# Fitting a helical minibinder to a ferritin-like protein

A glutamine stands out on this target, a ferritin-like domain-containing protein from Pseudomonadota, offering hydrogen bonds amid the largely hydrophobic side chains of its helices.

Target sequence: MLSHQPLAVALAILHIEWMIQAHYTESVRDNQNLDPQFKSLLKHHWMEEAQHARLDTLMVEALAEGLSPREIAETVDEYFQIGEMLDQGLAKQVKYGADSFTKATERNLSEWEHKQFMAVQHQANRWTYLGSGMTHPNFLATIDQLASEQRERIEEVAPAFC

Starting minibinder, 89 residues: HDDDDDDDDDDDDEDFSKEFYKISKGIAKLNAEFAELAITKGSPSDVKKLIKQTIRLAAEALKVKNPIAKALFIAQLFILLFRIAKLQQ

The predicted pose of the binder on its target:
């Protein structure tokens, strides 16, 4: 039971490290209107996370060495369970966000508007923190090296978080 | 920081759970402040304040013991910084 938790944890962390790479590229890399010290802070964090992702890729490969296809599948099951736990946390954060938004803007939402806010913001968070990692090419390439069948599973699940 | 721990949760069984929700509330608050700034095009002073608060919470998130939660919180706070950067584009 615990024999799969280290690899599943490593996959979850690798997922997070790669998703930050995509978001940096989208928002920061080519932005020429930033304060130089602020851009430097963001670039150094990005470089650090890229190095962590490369090291964690090697760790994933090492932890997976000698595992059977069934053990890899069980690891991916645990990775999905971690994702469900994170999704529940994201939903809770959206609730806190609705409360904070009401205070910051002094606008009260109708019951229907509140439900739409919750649904839309939760799905946006799913993309930002789950879907973007599940669909990252480097993450998927690592999964594919372990088992192409498991890459296909992740690709099949990912649209729910996009 | 010595923040007033005044949450109303009384779940004593999971200390990391209290830490998780405290940082989560901070992230949500900063994201809401960002959303207001994005709508109103807040002043340069407001932007600097939000950046400093975000970096400060990231320093607190580095103290989180659970490695998955720590990685997520740091990612969430840097993604907020990326969004602030995008707003200044």
């Amino acid at each position: 039971m615990l024999s799969h938790q280290p690899l599943a944890v490593a996959l979850a962390i690798l997922h997070i490290e790669w998703m930050i790479q995509a978001h940096y590229t989208e928002s920061v890399r080519d932005n020429q209107n930033l304060d130089p010290q602020f851009k430097s802070l963001l670039k150094h964090h990005w470089m650090e996370e890229a190095q962590h992702a490369r090291l964690d890729t090697l760790m994933v490969e090492a932890l997976a060495e000698g595992l059977s296809p069934r053990e890899i599948a069980e690891t991916v099951d645990e990775y999905f369970q971690i994702g469900e736990m994170l999704d529940q946390g994201l939903a809770k954060q959206v609730k806190y966000g609705a409360d904070s938004f009401t205070k910051a803007t002094e606008r009260n939402l109708s019951e229907w508007e509140h439900k739409q806010f919750m649904a839309v913001q939760h799905q946006a968070n799913r993309w930002t923190y789950l879907g973007s990692g599940m669909t990252h090419p480097n993450f998927l390439a690592t999964i594919d090296q372990l088992a192409s069948e498991q890459r296909e599973r992740i690709e099949e699940v990912a649209p729910a978080f996009c | 920081h010595d923040d007033d721990d005044d949450d109303d949760d009384d779940d004593d069984d999971e200390d990391f759970s209290k830490e998780f929700y405290k940082i989560s509330k901070g992230i949500a608050k900063l994201n809401a402040e960002f959303a207001e700034l994005a709508i109103t095009k807040g002043s340069p002073s407001d932007v600097k304040k939000l950046i400093k608060q975000t970096i400060r919470l990231a320093a607190e998130a580095l103290k989180v013991k659970n490695p998955i939660a720590k990685a997520l919180f740091i990612a969430q706070l840097f993604i907020l910084l990326f969004r602030i950067a995008k707003l200044q584009q």

That glutamine, Gln93, met the binder's first and third helices, while the second helix reached the target's Phe38 and Leu41. All structures and changes in binding were computed, not measured.

## The Phe38 patch and the rim at Gly89

The first trial, I51Q/A85V, was flagged as probably binding far more loosely than the starting design. The binder's Ile51 and Ala85, in the second and third helices, had both rested against target Phe38. Neither replacement did, and Val85 lost a backbone hydrogen bond to target Asn31. Glutamine may have been too polar for this patch, or valine too wide.

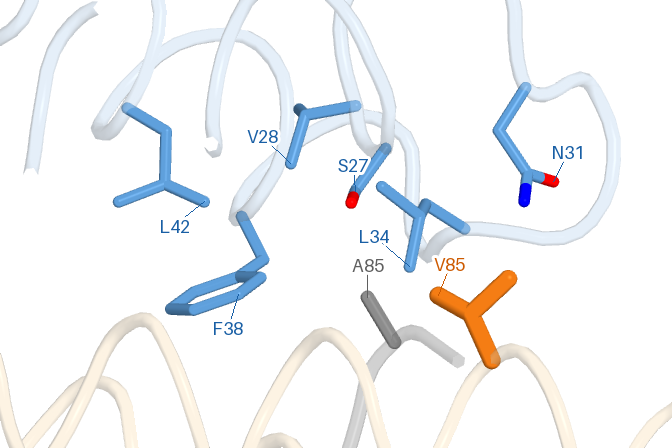
A85V near target Asn31, Leu34 and Phe38, with the old side chain gray, the new one orange and target residues blue. These views use one predicted model apiece and draw its polar contacts as dashes; the text follows the consensus of the predictions, so the two can differ.

In a word, the prediction for D8V/F20Y was "better". Binder position 8, in a loop, had no stable target contact before or after. In the first helix, Tyr20 only grazed target Gly89, where phenylalanine had sat snugly. A salt bridge appeared between binder Lys86 and target Glu26, but the edited residues' own contacts did not explain the gain. Both edits were carried forward.

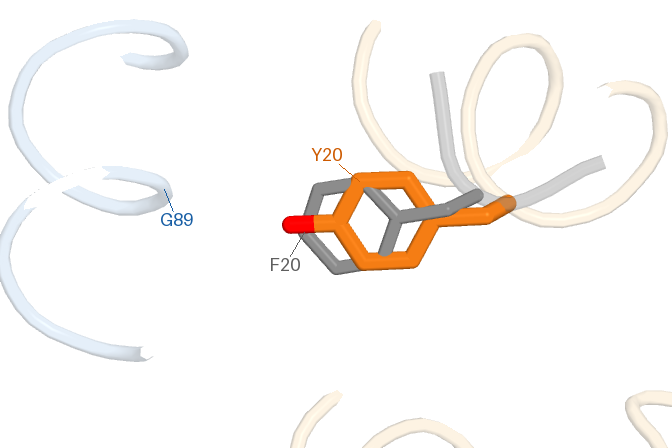
F20Y beside target Gly89.

## Along the third helix

Relative to the best design so far, L81F/A85D probably bound far worse. The binder's Phe81 kept leucine's contact with target Phe38 but lost Leu42, while its Asp85 gave up target Asn31 and Phe38, and the whole binder shifted. A charge beside hydrophobic residues is costly, though the larger ring may also have fitted poorly.

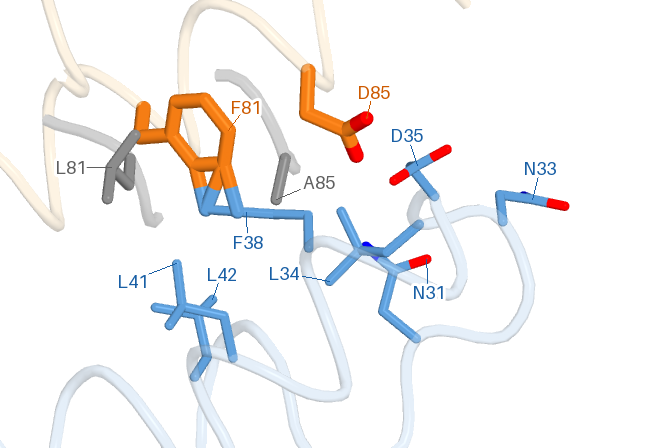
L81F/A85D among target Asn31, Leu34, Phe38 and Leu42.

Introducing I68T/Q88R brought a large predicted decline in binding. The binder's Ile68 had nestled among target Val9, Ala12, Ile82 and Leu86; the smaller, more polar threonine retained only Leu86. At the helix's other end, Arg88 traded glutamine's contact with target Leu34 for a brush with Asn33. Either end may have lost useful packing.

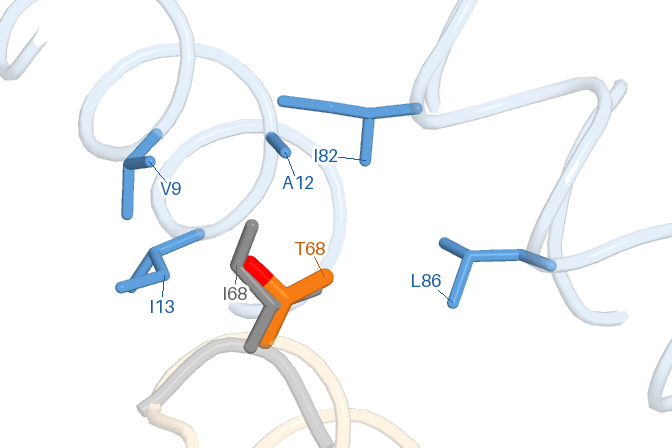
I68T near target Val9, Ala12, Ile82 and Leu86.

A35M/A75L registered as probably much looser. Met35, in the binder's first helix, gained contact with target Phe101. Binder Ala75 had skimmed target Ile16, Met19 and Ile20, and leucine pressed against all of them and Tyr129. However, the binder's Ile79 and Phe82 lost target Ile20, suggesting that added bulk propped the helix away from the surface.

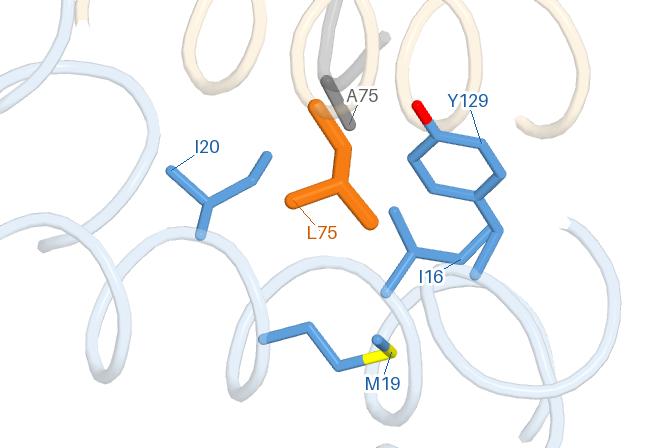
A75L facing target Ile16, Met19, Ile20 and Tyr129.

The computed verdict on L72F/F82R was "far worse". Binder Phe72 extended leucine's contact with target Tyr129 to nearby hydrophobic residues. Binder Phe82 had lain among target Ile20, His23, Tyr24, Val28 and Leu42, and arginine kept only His23. A hydrogen bond to that histidine's backbone and a salt bridge with target Glu26 apparently could not replace the ring's packing.

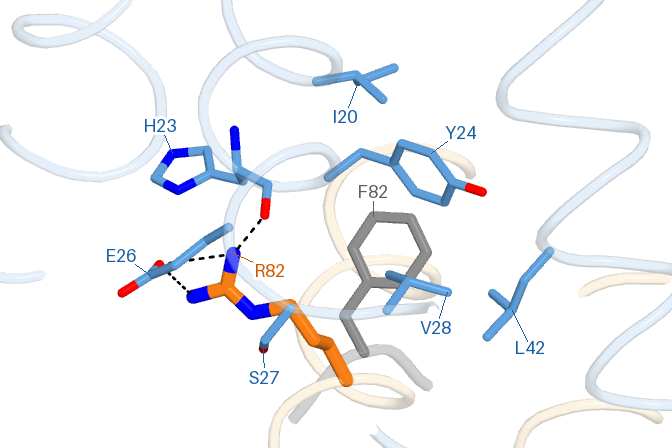
F82R among target Ile20, His23, Tyr24, Glu26, Val28 and Leu42.

Compared with the best design so far, I51M/Q88D was predicted to bind far worse. Binder Met51 still reached target Phe38, but binder Asp88 left target Leu34 and scarcely met Asn33. The third helix also lost its hydrogen bond from Arg83 to target Thr128. Methionine's flexibility or aspartate's short, charged side chain could have been responsible.

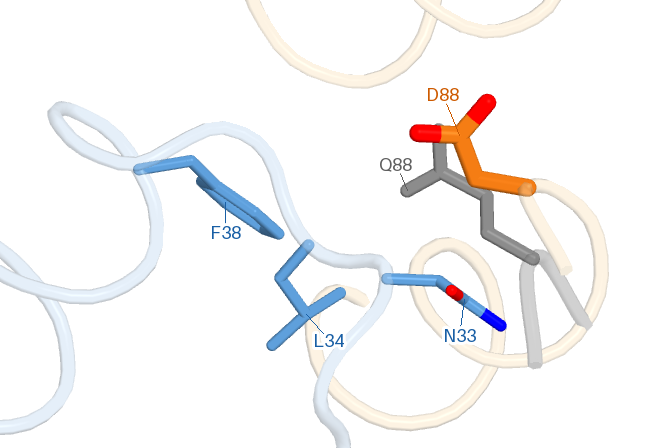
Q88D near target Asn33, Leu34 and Phe38.

With Q76L/A85F came a steep drop in modelled binding. Binder Leu76 stayed against target Tyr129 but could not reproduce glutamine's hydrogen bond to Gln93. Binder Phe85 added target Val28 to alanine's hydrophobic partners, yet lost the backbone bond to Asn31. Extra hydrophobic surface seemed a poor trade for those polar interactions.

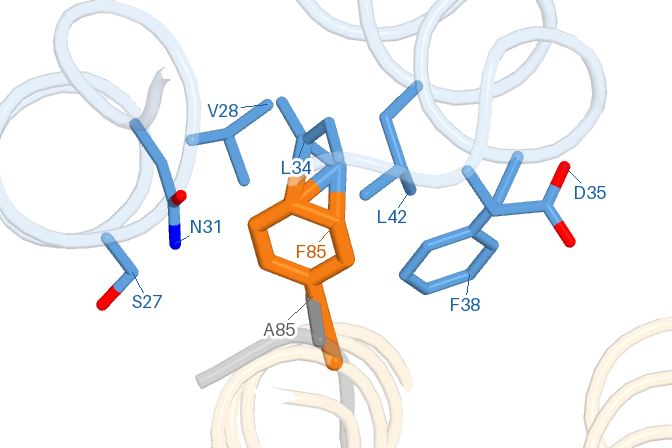
A85F among target Val28, Asn31, Leu34 and Phe38.

## The Gln93 helix and the surface beside it

Y20Q/K29R was flagged as probably indistinguishable from the best design so far. The binder's Gln20 lost tyrosine's faint contact with target Gly89, and its Arg29 just brushed target Ser100, as lysine had. Both first-helix positions appeared peripheral, which would explain their tolerance. Neither edit was kept.

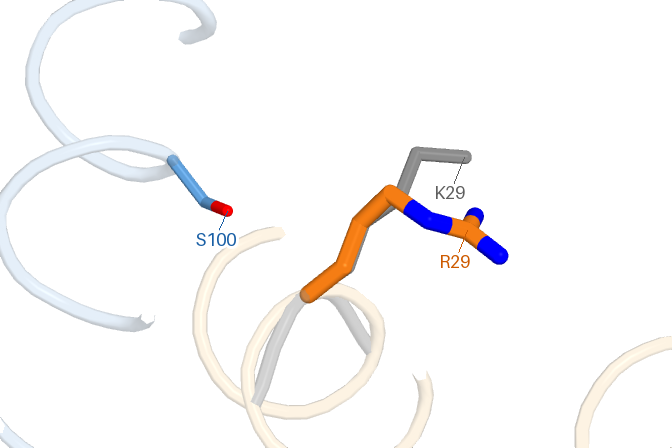
K29R beside target Ser100.

Summed up briefly, the prediction for A28T/A85Q was "much worse". The binder's Ala28 had fitted against target Gln93 and Tyr96, and its Ala85 against target Leu34 and Phe38. The edited binder could not be placed reliably, so there were no new contacts to interpret. Crowding at either alanine's site was only a possibility.

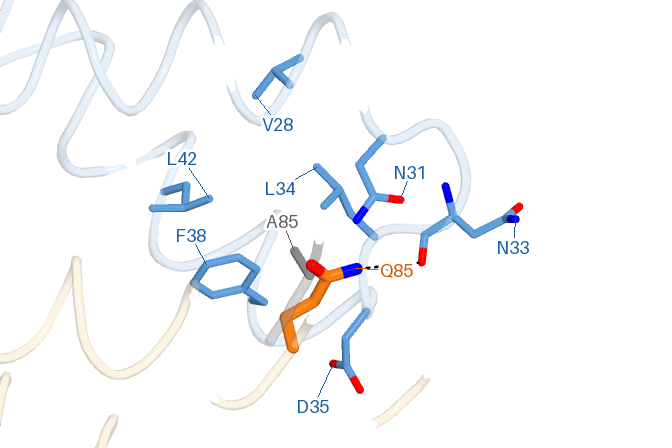
A85Q near target Asn31, Leu34 and Phe38.

Against the best design so far, I51A/A75G was expected to bind far more weakly. Binder Ala51 still met target Phe38, though with less side chain to bury, and binder Gly75 lost alanine's light contact with target Ile16. Glycine also tends to destabilize helices, so thinner packing and a less stable third helix were both plausible causes.

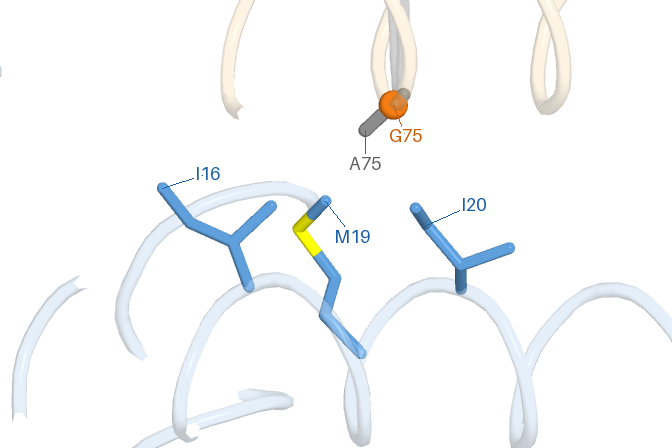
A75G facing target Ile16, Met19 and Ile20.

Introducing S24M/E36I yielded a predicted improvement in binding. Binder Ser24 had hydrogen-bonded to target Gln93; methionine had a backbone hydrogen bond there and also lay against Gln93 and Tyr96. Further along the first helix, Glu36 had hardly reached target Ala104, whereas isoleucine settled against Phe101 and Thr105. Both edits plausibly buried more hydrophobic surface, and they were carried forward together.

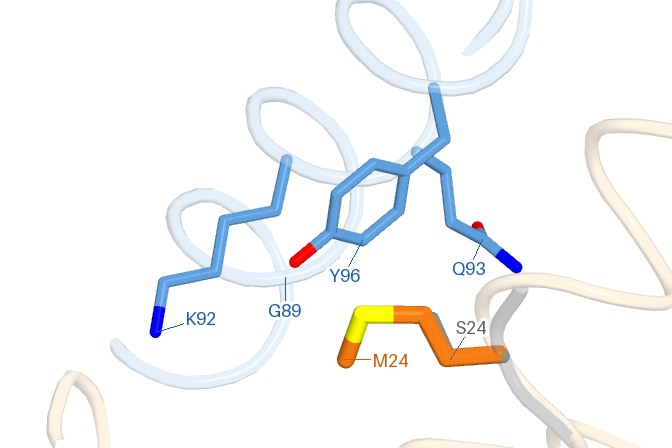
S24M near target Gly89, Lys92, Gln93 and Tyr96.

## Around Tyr129 and out to the edges

I68V/Q76R came out as probably far looser. Binder Val68, shorter than isoleucine, lost target Ile82. Binder Arg76 kept a hydrogen bond to target Gln93 and added one to Tyr129, but the first helix's Ala32 and Ile36 came off target Phe101. The long arginine may have disturbed that neighboring helix, or valine may have underfilled its pocket.

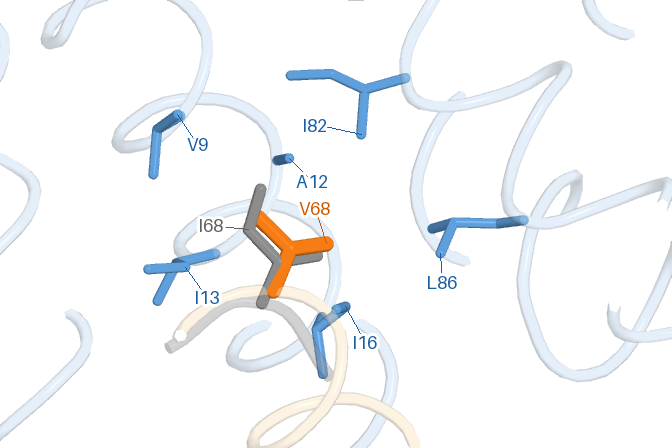
I68V among target Val9, Ala12, Ile82 and Leu86.

For D15M/L72F, the prediction in a word was "neutral". Met15, in a binder loop, reached target Met85 where aspartate had no steady partner. Binder Phe72 added target Leu86 and Leu90 to Tyr129. Perhaps offsetting this, binder Met24 lost target Tyr96 and binder Ile68 lost target Leu86. Neither edit was kept, but tolerance of L72F here pointed to F82R as the likelier cause of the earlier decline.

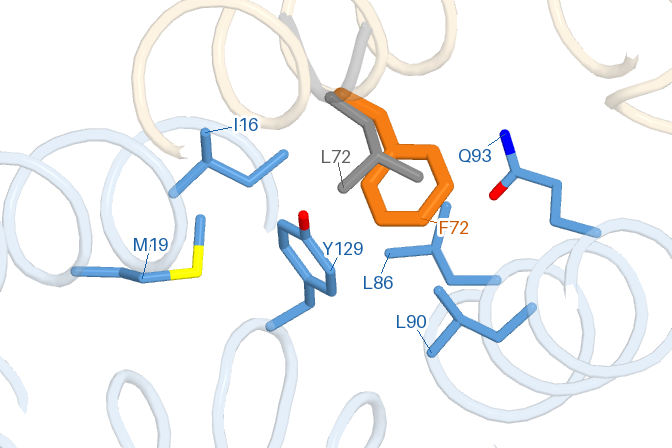
L72F near target Leu86, Leu90 and Tyr129.

Relative to the best design so far, I36N/K86H was predicted to bind worse. Binder Asn36 touched target Ala104 and Thr105 but lost Phe101, whose ring presumably suited isoleucine better. In the third helix, Lys86 had leaned on target Ser27, while histidine made only glancing contact with Glu26, Ser27 and Asn31. Either loss could have mattered.

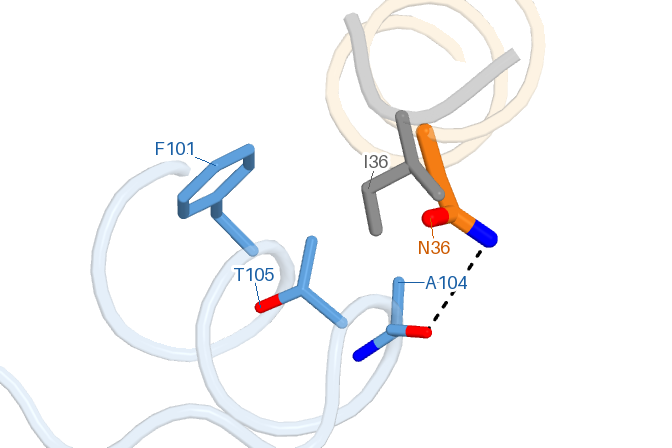
I36N beside target Phe101, Ala104 and Thr105.

## The whole interface

The best design overall carried D8V/F20Y/S24M/E36I. It was predicted to bind better than the start, with a confidently modelled interface.

Final sequence: HDDDDDDVDDDDDEDFSKEYYKIMKGIAKLNAEFAILAITKGSPSDVKKLIKQTIRLAAEALKVKNPIAKALFIAQLFILLFRIAKLQQ

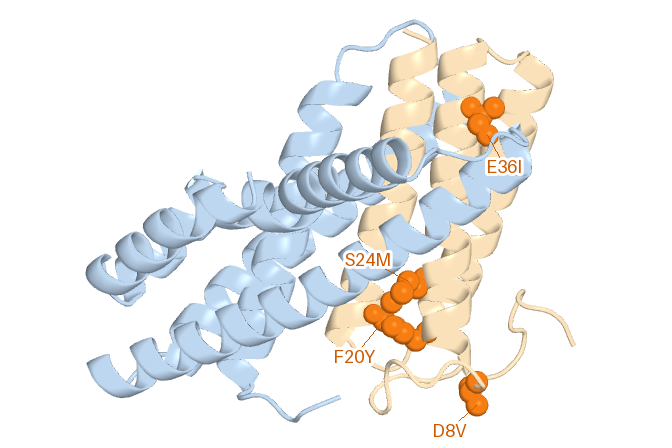
The final complex, with the target pale blue, the binder pale orange and side chains that differ from the start as orange spheres.

Because edits came in pairs, preferences at single positions remained inferences. The predictions favored a largely hydrophobic third helix carrying the interface: Ile68 in the pocket by target Val9 and Ile82, Ile79 and Phe82 over target Ile20 and His23, and Leu81 joining the second helix's Ile51 on target Phe38. They also favored keeping binder Gln76 bonded to target Gln93, and binder Gln88 against target Leu34. On the first helix, they preferred hydrophobic Met24 and Ile36, reaching target Tyr96 and Phe101.

The predictions argued against smaller or polar replacements at binder positions 51 and 68, and against charge at 82 or 88. At 75 and 85 they favored alanine: every design that replaced either was expected to bind far worse, even when the new side chain touched more of the target.